# Reworking an antibody interface with a substrate binding domain

The target is a substrate binding domain-containing protein from Pseudomonadota, possibly a single domain of it.

Target sequence: FCPVDVAIRYGLNQDANYIALPLAEWNRRVLVASPDYLARHGRPLTPDALQQHACLLYMQHSRVYDKWQLGNRTVQVRGPLVSDDADVIRRLAIQGEGIVYKSWLDVSANIAAGELEIVLPELIGEPTPLALVCPHRKQLTPAVTQLHL

Starting antibody Fv, with heavy (HC) and light (LC) chains each numbered sequentially: VH: DVQLQESGPSLVKPSQTLSLTCSVTGDSILYKAWSWIRKFPGNRLEYMGYVLSEGLLDYNPSLKSRISITRDTSKNQYYLDLNSVTTEDTATYYCANSGSKYWGQGTLVTVSA VL: DIVLTQSPATLSVTPGNSVSLSCRASQSVEGKLHWYQQKSHESPRLLIKAASTLMSGIPSRFSGSGSGTDFTLSINSVETEDFGMYFCQQTLEPHFTFGGGTKLEIK

Backbone model:
């Protein structure tokens, strides 16, 4: 029996000891905000306009992700909240507290349900390809390859 | 004011592809997800899927091998293609915006030899 | 798939009386349950979003309640324009599913 130690990860770009099976190579970050937020604060029409908006910031390993890549530009943003819980940030955006910059896969259902709208959709966000990470290639089974977020 | 309008054939033969267009006025299709929903005889509603942009979409698993939802932002339109139809695909087809606040009028498509 | 079971399938009521329609989910949908009305030859119309939020332009005699798995649509003092089909829909998880509907008809 193969010992299965499988993780789903974003942004794998290193030669690690793991085998990476791509799940969503097309995944990227998108800017989103609730319709209510946009009605109250206006829709930003340029990357620079984000500096006039409440941006909800993700933190990982004590690093705040406050520099958002949009097309060929990077905009330093600021806002009322920093959290290391990505789900809290998504939920606060739905409640109308600000703009977030999250993986499409994290927010696609909320966009479909009308809870969030895309902001600056013509600017391509940072790639965040999703992959299954497995210690050995021979542990890749048909069931693992069918795994889908 | 946002308006959606379905267009396309009302009769399609079995094994053919059902192709419908949704024309949207009063809002840009660029910012939101856009969906197709159908109502069968007997009043059962089925969510078919949505498109946000090229490659950013989701389909009802029961239709995943047969369905394609695409868009043309220059025409502010999005489209449904349903391949290999059978008489069980006879339904009224609706386009709707994300959150399903705005619906088209619906178009009845009959699949019959 | 999250299955939504609506009951009763048909509800006959005299105008002026009040009614309640039930929607039960096979698993928790949290508060992401929505109610639609569809009259003959019309498109569905969103009445209530997120279990209890009444949409603009919908008469105040409509109200919604519930969370998790059990949800209720109430119509206080039914008017003749209210007859038709009522559907619930969940949007917790794609693909978003609808209930089988309740037909509200004149007694």
């Amino acid at each position: 029996f193969c010992p299965v130690d499988v993780a789903i990860r974003y942004g794998l770009n290193q030669d690690a000891n793991y085998i990476a099976l791509p799940l969503a190579e097309w995944n990227r970050r998108v800017l989103v905000a609730s319709p209510d937020y946009l009605a109250r604060h206006g829709r930003p029409l340029t990357p620079d306009a984000l500096q006039q908006h409440a941006c909800l910031l993700y933190m990982q390993h004590s690093r705040v992700y406050d520099k958002w890549q949009l097309g060929n530009r990077t905009v330093q943003v600021r806002g009322p909240l920093v959290s290391d819980d990505a789900d809290v940030i998504r939920r606060l955006a739905i409640q109308g507290e600000g703009i977030v910059y999250k993986s499409w896969l994290d927010v696609s259902a909320n966009i479909a349900a009308g809870e969030l709208e895309i902001v600056l959709p013509e600017l391509i966000g940072e790639p965040t390809p999703l992959a299954l990470v497995c210690p050995h290639r021979k542990q890749l089974t048909p069931a693992v390859t069918q795994l889908h977020l | 004011d946002v308006q959606l309008q379905e267009s396309g054939p009302s009769l399609v033969k079995p094994s053919q592809t059902l192709s419908l267009t949704c024309s949207v006025t009063g809002d840009s299709i660029l910012y939101k997800a856009w969906s197709w929903i159908r109502k069968f005889p007997g009043n059962r509603l089925e969510y078919m899927g949505y498109v946000l942009s090229e490659g950013l979409l989701d389909y009802n698993p029961s239709l995943k091998s047969r369905i394609s939802i695409t868009r043309d932002t220059s025409k502010n339109q999005y489209y449904l293609d349903l391949n290999s139809v059978t008489t069980e695909d006879t339904a009224t087809y609706y386009c709707a915006n994300s959150g399903s606040k705005y619906w088209g009028q619906g178009t009845l498509v009959t699949v019959s030899a | 798939d999250i299955v939504l079971t609506q009951s009763p399938a048909t509800l006959s009521v005299t105008p002026g009386n009040s009614v309640s329609l039930s929607c039960r989910a096979s698993q928790s949908v949290e508060g992401k349950l929505h109610w639609y009305q569809q009259k003959s030859h019309e498109s569905p119309r969103l009445l209530i979003k997120a279990a209890s939020t009444l949409m603009s332009g919908i008469p105040s005699r409509f109200s919604g309640s519930g969370s998790g798995t059990d949800f209720t649509l109430s119509i206080n003092s039914v008017e003749t324009e209210d007859f038709g089909m009522y559907f619930c829909q969940q949007t917790l998880e794609p693909h978003f599913t609808f209930g089988g509907g309740t037909k509200l008809e004149i007694k």

All structures and binding effects described here come from computation rather than measurement.

## The heavy-chain loops and LC F96

Step 1 introduces HC Y31->Q/HC S98->Q, and this sequence is predicted to bind about as tightly as the starting design. HC Q31 keeps target P121 and reaches W104, but gives up the tyrosine's packing against R43 and its backbone hydrogen bond with I118. HC Q98 touches target I111 as well as A112. HC K32 loses its salt bridge to target E117, while CDR-H2 trades a hydrogen bond for extra packing, so gains and losses may cancel. The starting design remains the template, the best design so far, on which each step builds.

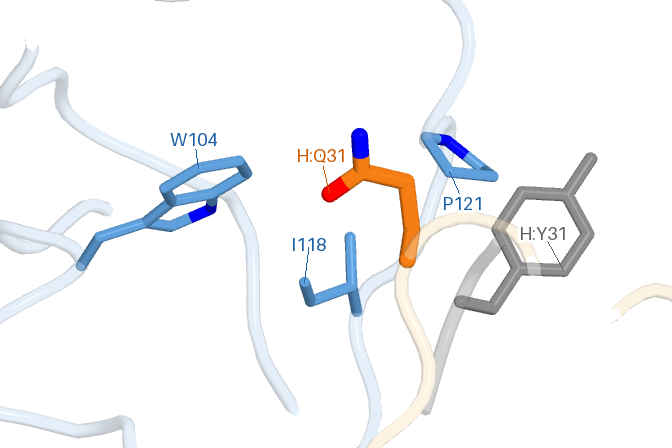
HC Y31->Q near target W104, I118 and P121, with the old binder laid onto the new pose, the old side chain gray, the new one orange and target residues blue. Here and below, any dashes link polar atoms that lie close in one sampled model; the text counts only contacts that most of the models share.

Step 2 puts HC Y31->W/HC L56->F in the binder, which is predicted to be a poorer binder than the template. HC W31 preserves the tyrosine's contacts, and HC F56 adds target R28 and V30 to the leucine's W26 and W104. These contacts do not explain the decline, and the pair is dropped.

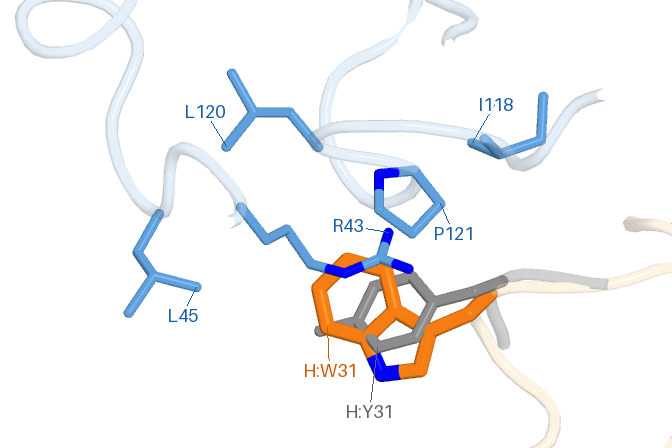
HC Y31->W with target R43, I118 and P121.

In step 3, with HC L52->F/LC F96->V, the modelled hold on the target loosens greatly. HC L52 lies against the hydrophobic target residues W104, I111 and I118, whereas phenylalanine keeps only I118 and picks up P121. LC F96 covers target A112 and A113, but the shorter valine just grazes A112. HC Y31 also loses its backbone hydrogen bond, and HC K32 its salt bridge. Both new residues are hydrophobic, which suggests a problem of shape. The template stays.

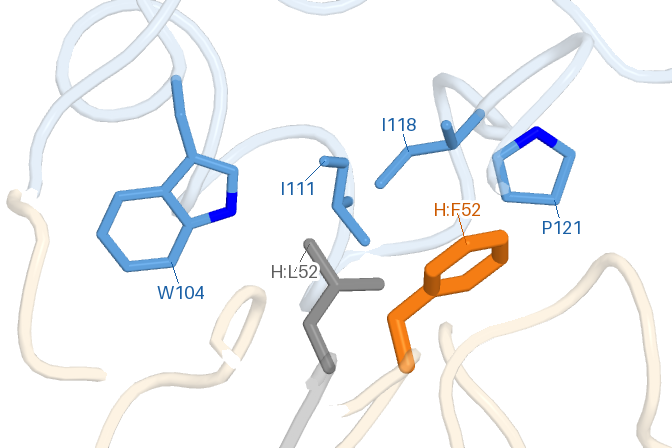
HC L52->F among target W104, I111, I118 and P121.

## Around target A112 and its flanks

Engineered into the template in step 4, HC A33->I/HC G99->M sharply loosens predicted binding. In the template, HC A33 sits against target I111 and A112, and the backbone of HC G99 hydrogen-bonds to that of A112. The variant cannot be placed reliably, so its contacts are unknown. Such a close approach to the target helix probably leaves little room for larger side chains. Neither is kept.

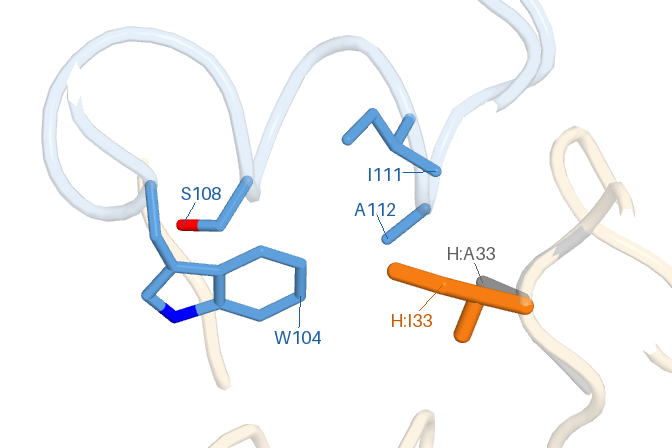
HC A33->I with target W104, S108, I111 and A112.

Step 5 tries HC L52->T/HC S98->D, which according to the structural model decreases binding. The smaller, polar HC T52 retains target I118 but loses W104 and I111. HC D98 gives up the serine's contact with target A112 and brings a negative charge near E117. Lost hydrophobic packing and charge repulsion could each contribute, and the template is unchanged.

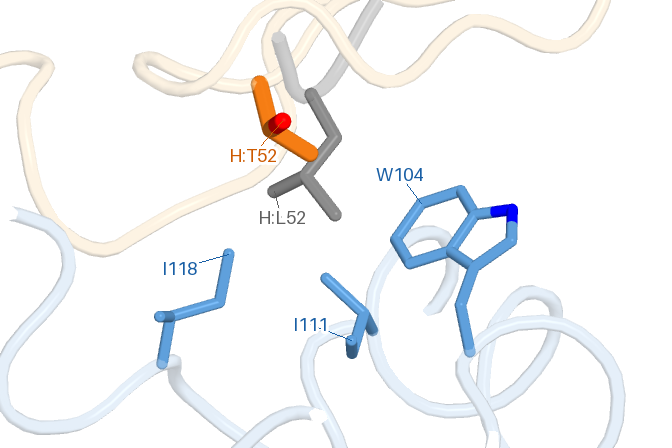
HC L52->T beside target W104, I111 and I118.

In step 6, when HC L30->K/HC S98->F is present, the binder's hold is expected to loosen greatly. HC L30 only brushes target P121 and E122, while HC S98 rests directly on A112. No dependable pose emerges for the variant. A rigid ring crowding the helix is a plausible cause, although the lysine's effect cannot be separated out. Both are discarded.

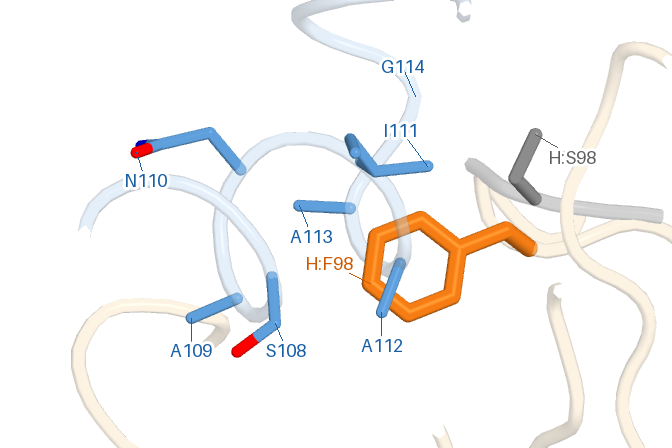
HC S98->F laid onto the earlier design's pose, beside target S108 through G114.

The step 7 sequence, containing HC L30->F/LC K32->N, is predicted to bind more loosely. HC F30 turns a glancing contact with target P121 and E122 into packing. LC N32 removes a positive charge near target R90, but also the lysine's salt bridge with E115. Elsewhere, the heavy chain sheds some packing against target W26, W104 and A112. The losses appear to outweigh the gains, and the template stands.

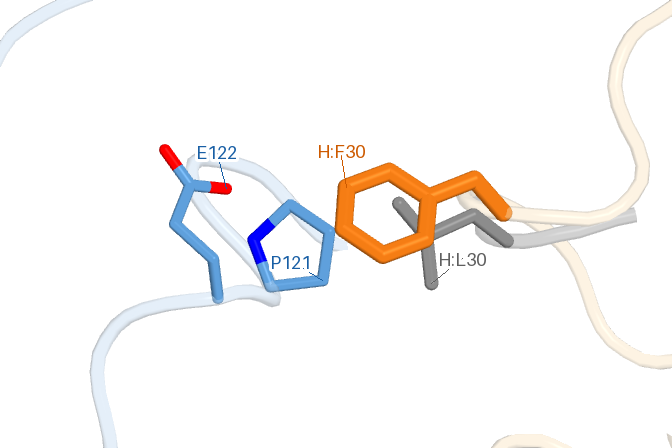
HC L30->F next to target P121 and E122.

## CDR-H3 and the neighboring loops

Step 8 places HC S98->H/LC F96->W in the binder, giving what is predicted to be a far poorer binder. Both original residues touch target A112, and LC F96 also covers A113. The variant has no trustworthy pose, but enlarging both side chains against the same turn of helix may overfill the space. Neither goes forward.

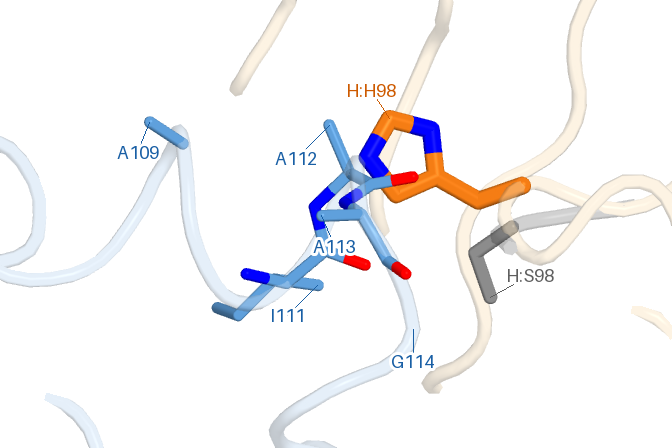
HC S98->H laid onto the earlier design's pose, near target A109 and I111 through G114.

With HC S53->D/HC G99->R in step 9, the computed hold loosens greatly. HC D53 forms a salt bridge with target R28, which the serine scarcely reached. HC R99 lies against target P35 and G114, but the glycine's backbone hydrogen bond to A112 disappears, and HC L52 loses target W104. Together with step 4, this suggests that glycine lets CDR-H3 meet the helix backbone closely. The pair is dropped.

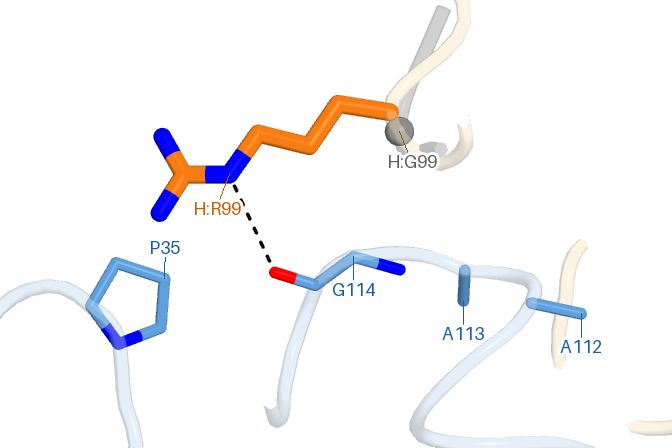
HC G99->R with target P35, A112, A113 and G114.

Built into the template in step 10, HC L57->V/HC S98->Y severely weakens predicted binding. HC L57 only skims target W104, whereas HC S98 sits on A112. The variant's pose is too uncertain to read, and it is set aside. Phenylalanine, histidine and tyrosine at HC 98 have now shared this fate with different partners, which points to the ring as the likely problem.

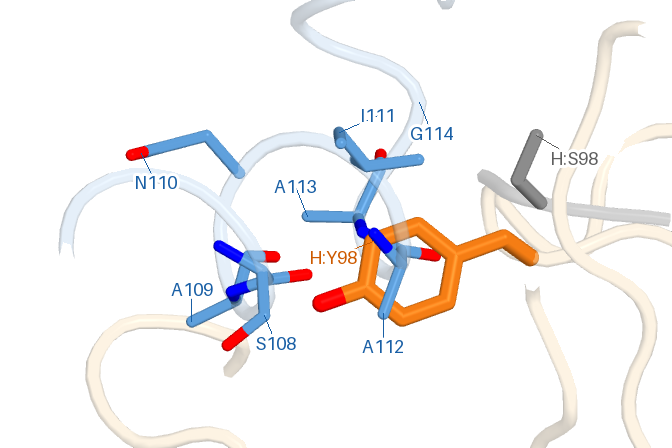
HC S98->Y laid onto the earlier design's pose, along target S108 through G114.

Step 11 makes HC G55->D/HC S98->A, which increases binding according to the structural model. Like the glycine, HC D55 grazes target W26, and it now brings a negative charge toward R28. HC A98 exchanges the serine's packing on target A112 for light contact along I111 through G114. HC G99 gains a backbone hydrogen bond with target A113, although HC A33, HC L56 and LC T91 each lose some packing. Charge complementarity or a better-seated CDR-H3 could be responsible. Both substitutions enter the template.

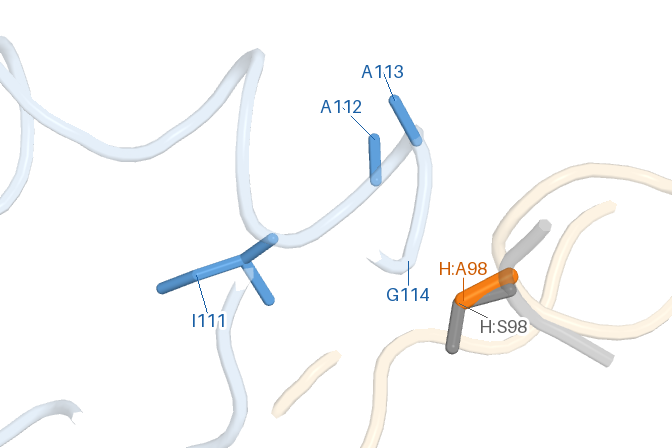
HC S98->A beside target I111, A112, A113 and G114.

## CDR-L3, CDR-H1 and CDR-H2

In step 12, provided HC L57->V/LC P94->L is present, the hold is expected to tighten relative to the new template. HC V57, like the leucine, hardly touches target W104. LC L94 extends the proline's contact with target A109 to S108, plausibly because a longer hydrophobic side chain covers more of the helix. HC Y50 gains hydrogen bonds to target W104 and S108, while HC G99 loses its recent bond to A113. Both substitutions are carried forward, with neither isolated as the cause. The valine's presence here adds to the suspicion that tyrosine was the trouble in step 10.

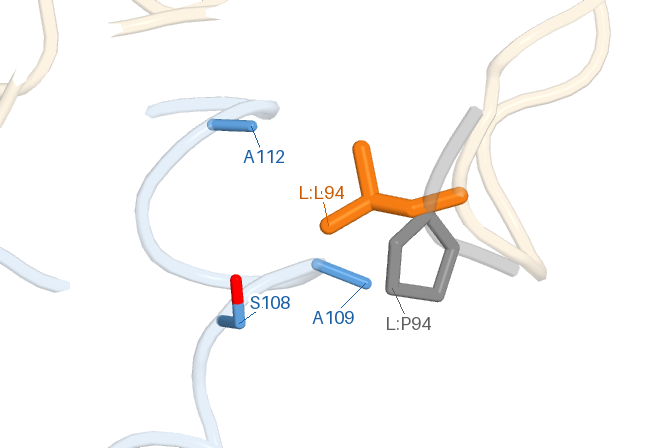
LC P94->L with target S108, A109 and A112.

The step 13 sequence, containing HC Y31->N/LC F96->L, is predicted to bind more loosely than the template. HC N31 still meets target R43 and P121 but lacks the backbone hydrogen bond with I118. LC F96 spans target A109, A112 and A113, while leucine reaches only A112. As in step 3, a flat ring seems better suited to this alanine-rich face, though the change at HC 31 may also matter. Despite some new packing elsewhere, the pair is not kept.

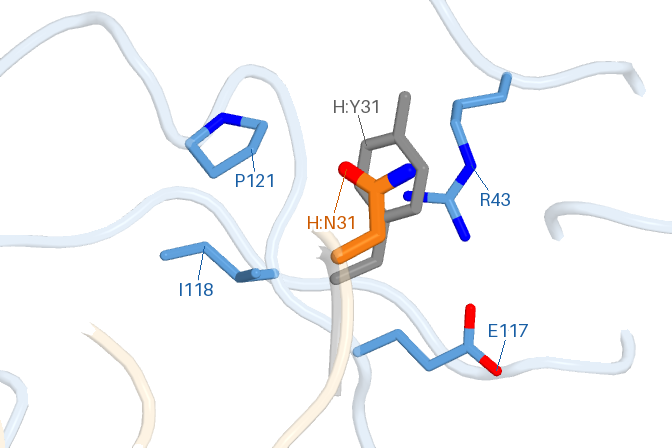
HC Y31->N near target R43, E117, I118 and P121.

Step 14 puts HC K32->Y/HC Y50->F in the binder, and the prediction is a poorer binder than the template. HC Y32 lies against target E117 as the lysine does, but carries no complementary charge. HC F50 keeps target W104 and A112 and packs against S108, yet without the hydroxyl it loses the hydrogen bonds to W104 and S108. Those missing bonds are the most visible candidate for the decline. The template stays.

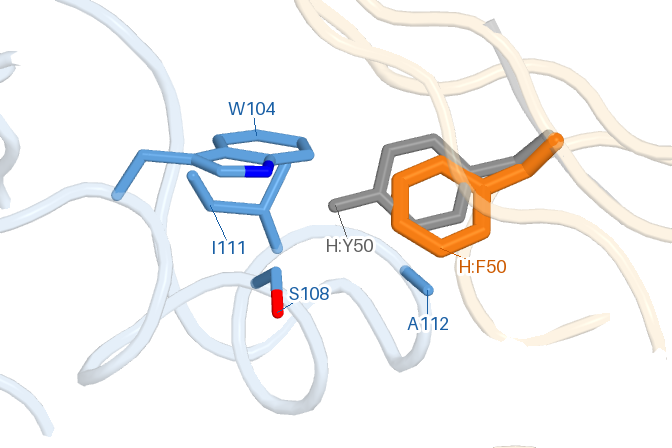
HC Y50->F among target W104, S108, I111 and A112.

With HC A33->L/LC F96->D in step 15, the modelled hold loosens greatly. In the template, HC A33 fits against target I111 and LC F96 covers the helix alanines. The variant yields no reliable pose. Leucine may crowd the helix, as isoleucine may have in step 4, and aspartate would offer a charge to a nonpolar surface. Neither is adopted.

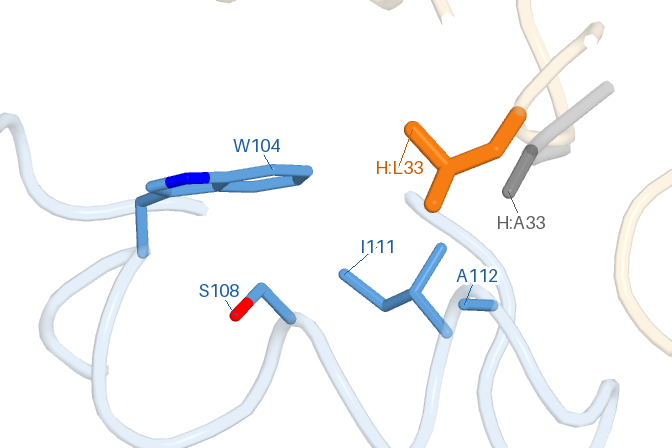
HC A33->L with target W104, S108, I111 and A112.

## The whole interface

The best design is the template from step 12, carrying HC G55->D/HC L57->V/HC S98->A/LC P94->L. It is predicted to bind far better than the start, and its interface is modelled with confidence.

Final sequence: VH: DVQLQESGPSLVKPSQTLSLTCSVTGDSILYKAWSWIRKFPGNRLEYMGYVLSEDLVDYNPSLKSRISITRDTSKNQYYLDLNSVTTEDTATYYCANAGSKYWGQGTLVTVSA VL: DIVLTQSPATLSVTPGNSVSLSCRASQSVEGKLHWYQQKSHESPRLLIKAASTLMSGIPSRFSGSGSGTDFTLSINSVETEDFGMYFCQQTLELHFTFGGGTKLEIK

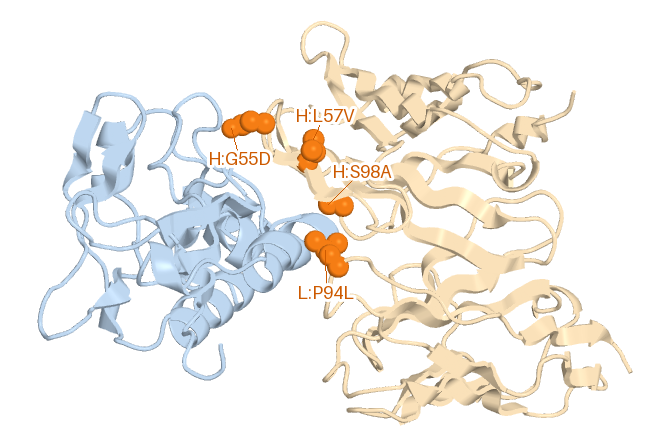
The final complex, with the target pale blue, the binder pale orange and side chains that differ from the start as orange spheres.

Because substitutions always came in pairs, preferences at single positions are inferences. The predictions favor a close fit around the target helix from S108 to A113, with small residues where the loops approach it: alanine at HC 33 and HC 98, and glycine at HC 99. Larger side chains surround these, namely a hydrogen-bonding tyrosine at HC 50, leucine at LC 94 and phenylalanine at LC 96.

Alongside, they favor leucine at HC 52 against target I111 and I118, leucine at HC 56 against target R28 and W104, and tyrosine at HC 31 against target R43 and P121. Complementary charges complete the final model, pairing HC D55 with target R28, LC E30 with target R91, and LC K32 with target E115.

The predictions disfavor rings or a negative charge at HC 98, although flexible glutamine appears tolerated. They also argue against adding bulk at HC 33 or HC 99, removing the hydroxyl of HC Y50, and reshaping HC L52 or LC F96.